# Side chains at the interface of a minibinder and a DUF5067 protein

The surface covered by the binder combined acidic helices with loops bearing aromatic side chains. It belonged to a DUF5067 domain-containing protein from Eubacteriales, and the binder was a three-helix miniprotein of 68 residues. All structures and binding outcomes here were predicted by a computer model, and none was measured.

Target sequence: MMKMGKRALLVACGCMLLLSGCTKSNIVQPDASEAEEPDFNVYNNIELDMDQFHEEVNEICLDEDDYPMADSIDFTIDEDKALIDVTVVVKDGTSGKDAAEYADAVLKSINDEAAVQDYNYGESGADTFGGFFQDRETHLKIYEKSAYESDGEPMYETDIPADTYMTFDIQD

Starting binder: HAEKMRRRLIKRHARLIEEVKNPEIKAFLEALLEEYKRESAKVSGEAAAYLYKVFQFQFKQYIDEDKQ

The predicted pose of the binder on its target:
């Protein structure tokens, strides 16, 4: 009881003050170089929850309002090879431009979910897939639905080197 | 983009709180998440990125305390 009470009190004071400090104008001032800043390096080997990872990426990337072209996605990570295999399936009739934009969003969403679980990964941006891809090569395949279901050819396939941003030039 | 990250963080951490057994730690983490919701809505750019990083760090620190 007494241990738990003291710990809960310390946790409440420290966390509330630190978050308030980060958003108050007084604390964003330059003298914030004090030793109160967290040692973010304490958590440098965070294990991802892979079930949650796949679930969240699917929920985001298969939202019909945001991605009406989406049919399905799948990705697998081989840590021993530093490789991620990504399969994107779009509805038949999706233009090459729309398929390319969707695949770009899928890769960025994979990164950003990893960044949600591990703050050491940099977020994606306009010209970067993000920190999850810094040390991982990507094999990307994009299919139309009918081709995917008949074991046919992808409409686009590429290898993306680690720490490399590229756009996908998909012929219509 | 920043709003999608904010929403992802809120959703994940609300889910993690549901699994917390210690009621004092759970109540604290609920308060921490509510503060993150309020403050993250007021900021953008580098301030938002820093706030999100501090939030994740503190949340993980107290989740680890619960396991002890």
């Amino acid at each position: 009881m007494m241990k738990m009470g003291k710990r809960a009190l310390l946790v409440a004071c420290g966390c509330m003050l630190l978050l308030s400090g980060c958003t108050k104008s007084n604390i964003v001032q330059p003298d914030a170089s004090e030793a109160e800043e967290p040692d973010f390096n304490v958590y440098n080997n965070i294990e991802l929850d892979m079930d949650q990872f796949h679930e969240e990426v699917n929920e985001i990337c298969l939202d019909e309002d945001d991605y009406p072209m989406a049919d399905s996605i799948d990705f697998t990570i081989d840590e021993d090879k530093a490789l991620i295999d990504v399969t994107v399936v779009v509805k038949d009739g999706t233009s090459g431009k729309d398929a390319a934009e969707y695949a770009d969003a899928v890769l960025k969403s994979i990164n950003d979910e990893a960044a949600v679980q591990d703050y050491n990964y940099g977020e994606s941006g306009a010209d970067t897939f993000g920190g999850f891809f810094q040390d991982r090569e990507t094999h990307l395949k994009i299919y139309e639905k009918s081709a995917y279901e008949s074991d046919g050819e992808p409409m686009y396939e590429t290898d993306i080197p680690a720490d490399t941003y590229m756009t996908f030039d998909i012929q219509d | 983009h920043a709003e999608k990250m904010r929403r992802r963080l809120i959703k994940r951490h609300a889910r993690l709180i549901e699994e917390v057994k210690n009621p004092e730690i759970k109540a604290f983490l609920e308060a921490l998440l509510e503060e993150y919701k309020r403050e993250s809505a007021k900021v953008s750019g580098e301030a938002a990125a820093y706030l999100y990083k501090v939030f994740q760090f503190q949340f993980k620190q107290y989740i680890d305390e619960d396991k002890q």

Binder helix 1 lay against target I60, V116 and Q117, with salt bridges to E55, E56 and E59. Helix 3 met the target's aromatic loop residues F40, Y43 and Y119.

## 1. R12Y

Binder R12, in helix 1, rested against target V116 and Q117 before being changed to tyrosine. The mutant ranked better and became the best design so far. Y12 kept both contacts and added target Q52 as the binder repositioned, suggesting that a broad ring covered this patch better than a flexible, charged chain.

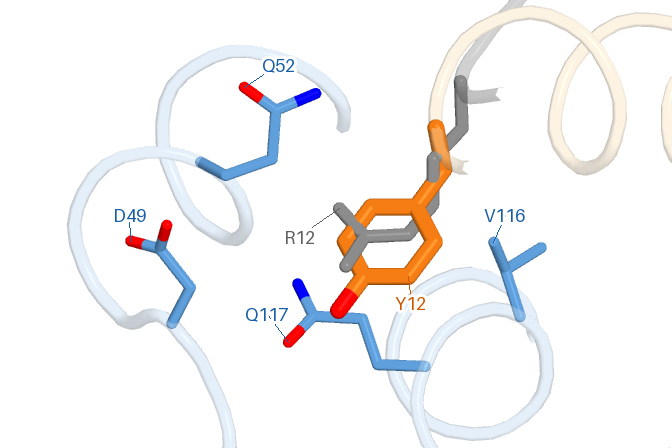
R12Y, with the old side chain gray, the new one orange, and target D49, Q52, V116 and Q117 blue. Here and below, any dashes link polar atoms that lie close in one sampled model; some don't hold up in repeat predictions, and the text doesn't count them.

## 2. K53L

Leucine replaced binder K53, which lay against target F40 and Y119 from helix 3. The modelled interface deteriorated sharply. L53 reached only Y119, and binder F57 lost its own contact with that ring. Lysine's long chain probably spanned the aromatic pair in a way that shorter, branched leucine could not.

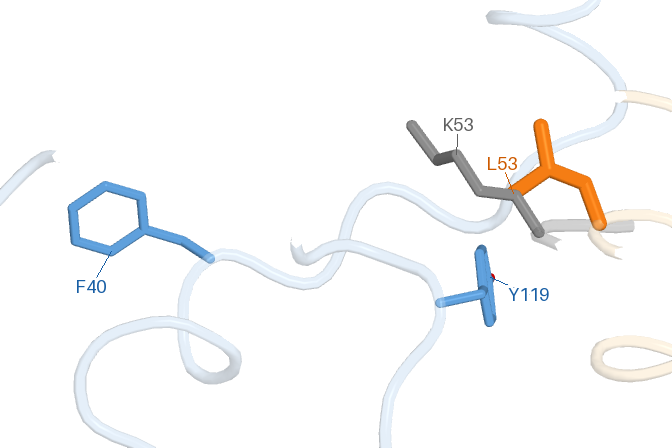
K53L beside target F40 and Y119.

## 3. H1T

The binder's first residue, H1, hydrogen-bonded to target D112 and was changed to threonine. The edit was predicted to be tolerated, though it was not kept. T1 found no lasting partner, so the terminal bond seemed dispensable, or was offset by a new salt bridge from binder R8 to target E113.

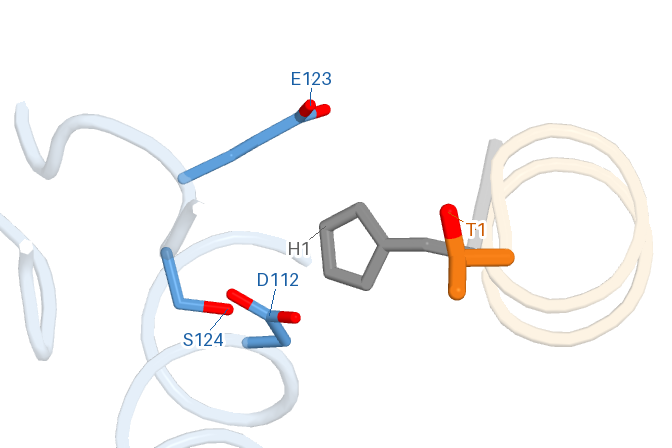
H1T with target D112, E123 and S124.

## 4. Y50I

In helix 3, binder Y50 leaned on target E37 and F40, and this mutant substituted isoleucine. It ranked far worse than the best design so far. The model could not place the binder reliably, leaving no new contacts to interpret. The tyrosine ring may have helped seat the helix against F40.

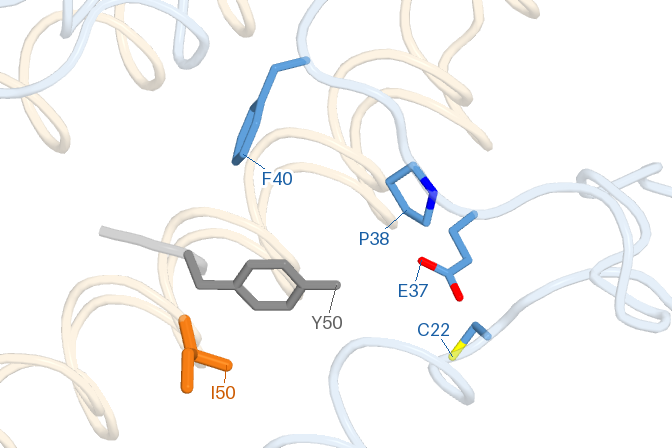
Y50I with target C22, E37, P38 and F40.

## 5. F55L

Binder F55, in helix 3, only grazed target L19 before becoming leucine. By the model, this mutant was less likely to bind. L55 had no consistent partner, the binder moved, and its D64 lost a hydrogen bond to target Y43. The ring may have mattered indirectly, by supporting the helical bundle.

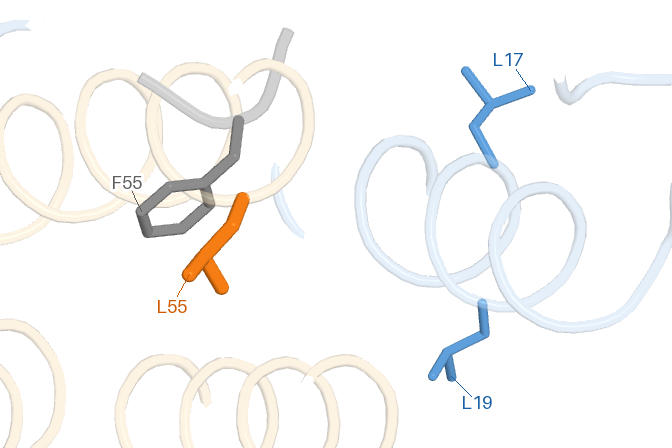
F55L near target L17 and L19.

## 6. E24D

Binder E24, a helix 2 residue without a regular target partner, was shortened to aspartate. The ranking hardly moved, and the edit was set aside. Although the binder settled differently, D24 also stayed out of the interface, where preserving the charge presumably made this a mild change.

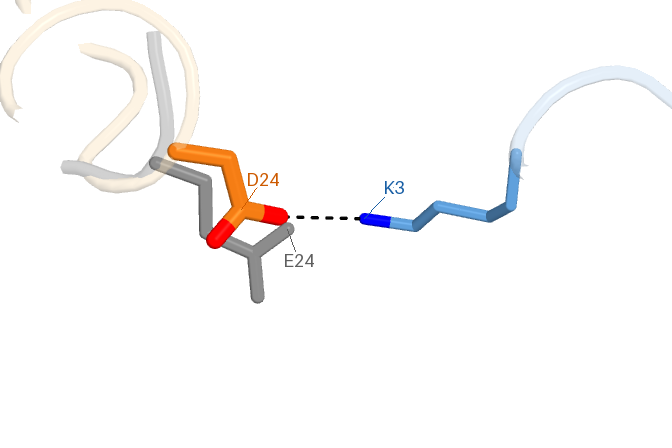
E24D and target K3, with the old binder laid onto the new pose.

## 7. L32M

Methionine replaced binder L32, which sat in helix 2 without persistently touching the target. The modelled interface held level, and leucine stayed. M32 likewise engaged nothing despite some movement of the binder, so either hydrophobic side chain appeared adequate.

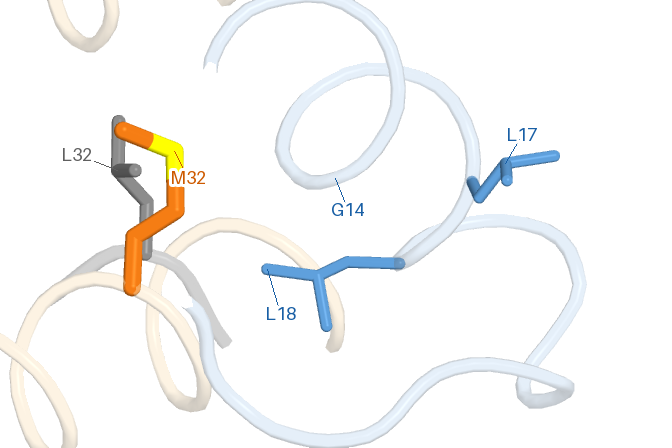
L32M near target G14, L17 and L18.

## 8. F57R

Binder F57, in helix 3, nestled among target P38, D39, F40, Y43 and Y119 before being changed to arginine. The edit was predicted to weaken binding greatly. R57 lost D39 and Y119, and the displaced binder lost its D64 hydrogen bond to target Y43. This largely aromatic pocket probably suited a nonpolar ring better than a charge that is costly to bury.

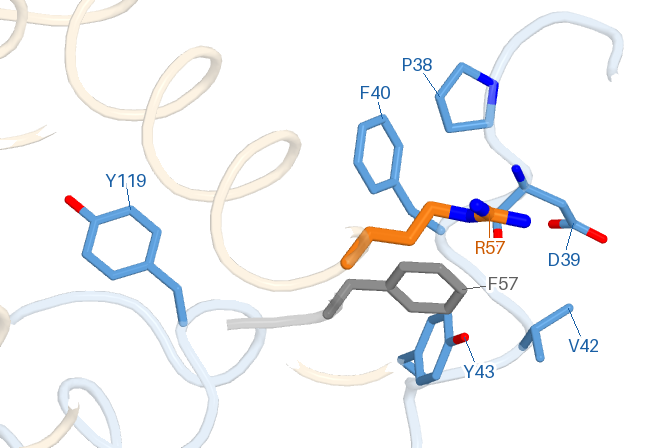
F57R among target P38, D39, F40, V42, Y43 and Y119.

## 9. Y62A

Binder Y62, in helix 3, had no sustained target contact and was trimmed to alanine. The mutant ranked about the same and was not carried forward. A62 also lacked a partner, and although the binder moved and helix 1 traded contacts, the ring seemed to contribute little in this design.

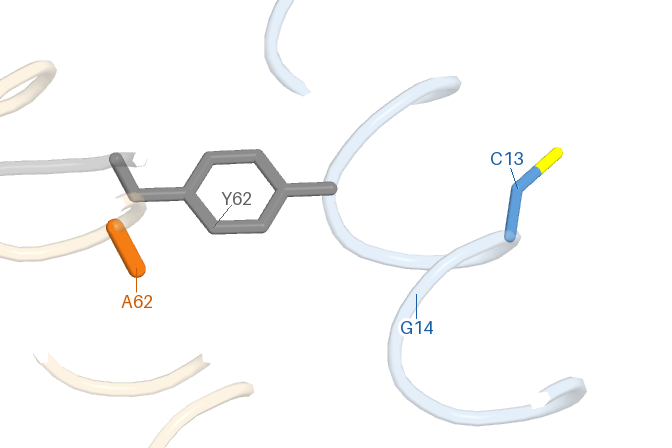
Y62A near target C13 and G14.

## 10. K60L

Leucine replaced binder K60, which touched target Y43 from helix 3. The modelled interface improved, and the edit joined R12Y in the best design so far. L60 contacted both Y43 and I46, whose hydrophobic surfaces likely favored an uncharged neighbor. The same substitution had fared very differently at position 53, showing how much the surroundings mattered.

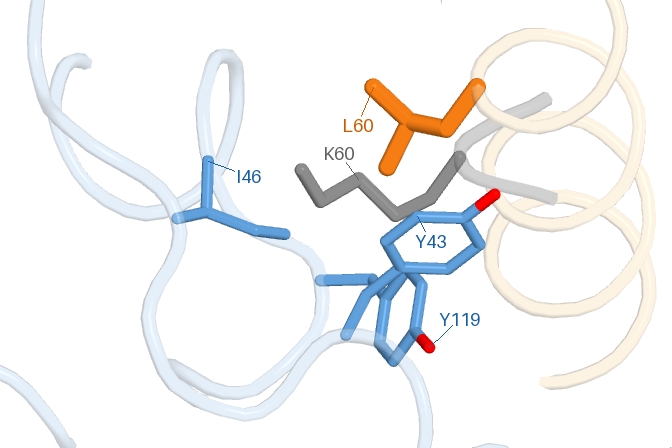
K60L beside target Y43, I46 and Y119.

## 11. Y12N

Binder Y12, covering target Q52, V116 and Q117 from helix 1, was changed to asparagine. This mutant ranked worse, so tyrosine remained. N12 hydrogen-bonded to Q52 and still touched V116, but lost Q117. Taken with the arginine comparison, this suggested that covering the whole patch counted for more than a polar bond.

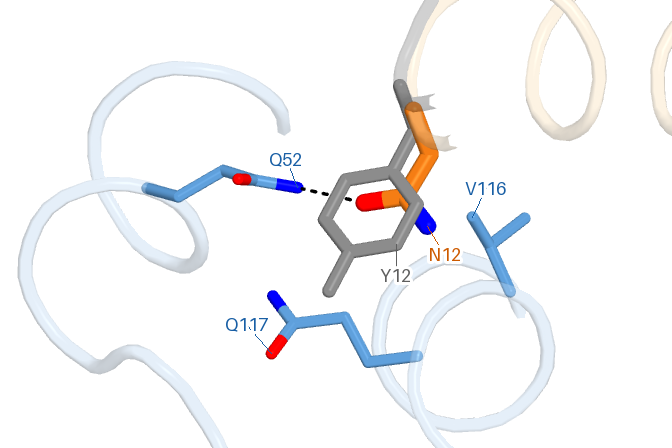
Y12N with target Q52, V116 and Q117.

## 12. L9K

In helix 1, binder L9 rested on target V116, and this mutant substituted lysine. The edit was predicted to strengthen binding and was added to the best design so far. With the binder repositioned, K9 retained V116 and formed a salt bridge to target E123. Its hydrocarbon stem probably did leucine's job while its charged tip reached the acid.

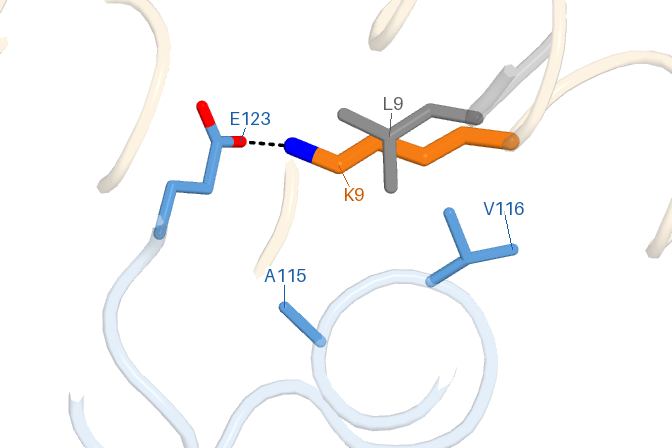
L9K beside target A115, V116 and E123.

## 13. Y52L

Binder Y52, in helix 3, hydrogen-bonded to the backbone of target V116 and touched Y119. Changing it to leucine was predicted to be damaging. L52 held neither contact, and the binder shifted, plausibly because leucine lacked both the hydroxyl and the reach of the ring.

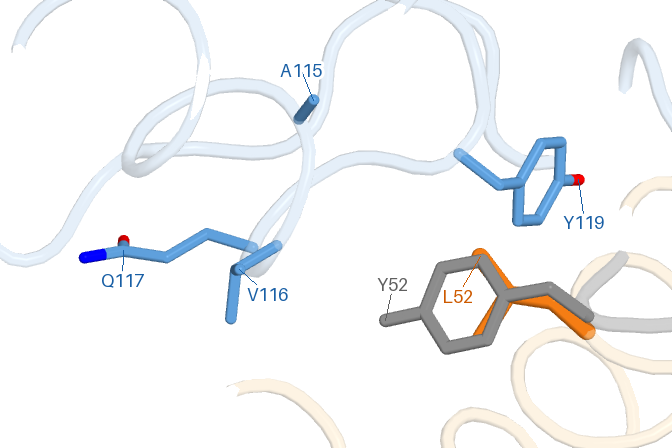
Y52L with target A115, V116, Q117 and Y119.

## 14. Q56R

Arginine replaced binder Q56, a helix 3 residue that lay against target Y119 and hydrogen-bonded to the backbones of Q117 and Y119. The modelled interface deteriorated. R56 touched both residues but kept only the bond to Q117. Glutamine's amide can donate and accept hydrogen bonds, which may have suited this backbone better than arginine's donor-only group.

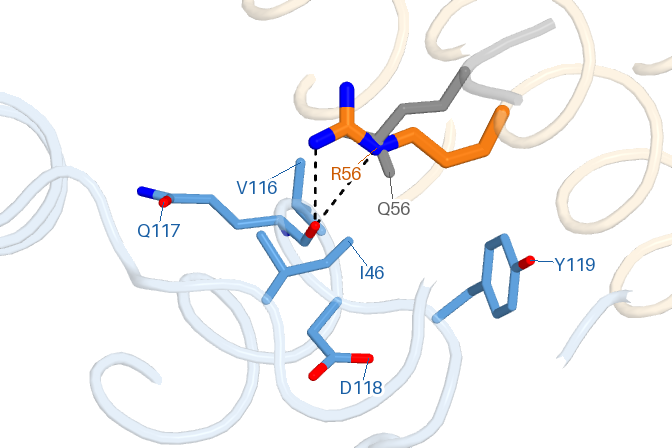
Q56R with target I46, V116, Q117, D118 and Y119.

## 15. L51D

Binder L51, in helix 3, just brushed target C13 before becoming aspartate. The model found the mutant about as likely to bind, and leucine was retained. The binder moved and D51 had no stable partner, suggesting a position peripheral enough to accept a charge.

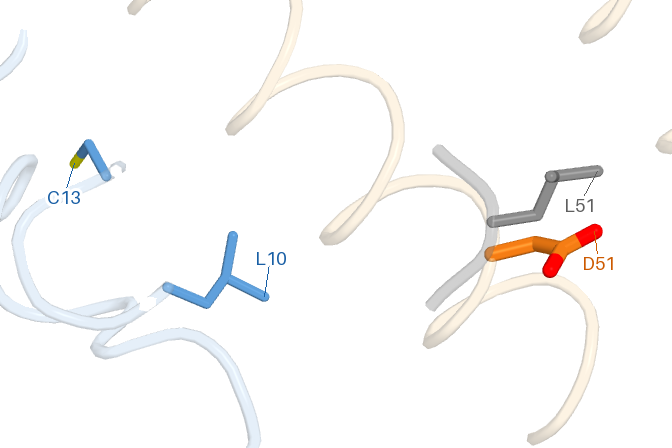
L51D near target L10 and C13.

## 16. A47S

Serine replaced binder A47, a helix 3 residue with no regular hold on the target. The ranking was essentially unchanged, and the edit was not kept. S47 also stayed unengaged, so its hydroxyl probably had little to offer.

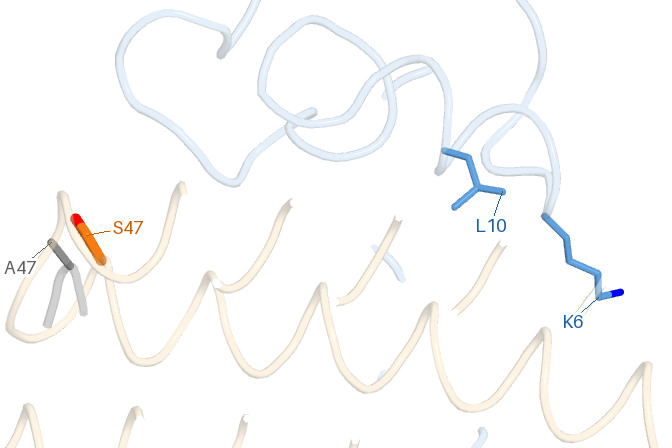
A47S near target K6 and L10.

## What this target wants from a binder

The best design overall carried L9K, R12Y and K60L. It ranked far better than the start, with a confidently predicted interface.

Final binder: HAEKMRRRKIKYHARLIEEVKNPEIKAFLEALLEEYKRESAKVSGEAAAYLYKVFQFQFLQYIDEDKQ

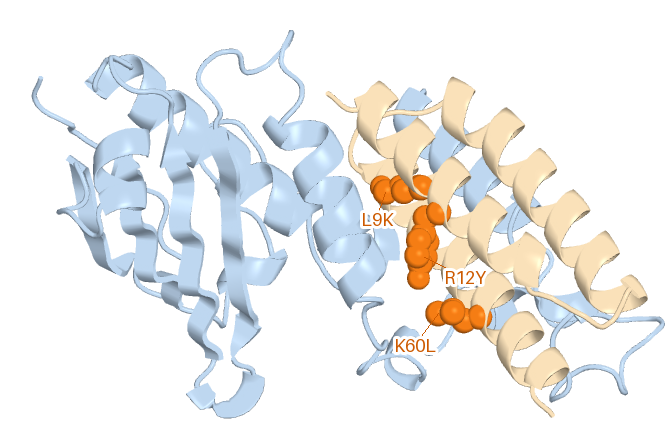
The final complex, with the target pale blue, the binder pale orange and side chains differing from the start as orange spheres.

On binder helix 1, the predictions favored a broad aromatic ring at position 12, over target Q52, V116 and Q117, and a long, positive side chain at 9, reaching V116 and E123. Binder R8, K11 and R15 also paired with target acids, though no edit tested them.

On helix 3, they favored aromatic rings at 50 and 57 and lysine at 53, all meeting target F40; edits here brought the largest predicted losses. They also preferred hydrophobic leucine at 60, against target Y43 and I46, and tyrosine at 52 and glutamine at 56 for hydrogen bonds to the target backbone.

The edits tried at binder positions 1, 24, 32, 47, 51 and 62 made little difference. The predictions argued against putting a positive charge at 57, replacing the amide at 56 with arginine, or shortening the side chains at 12, 50, 52, 53 and even the scarcely contacting 55.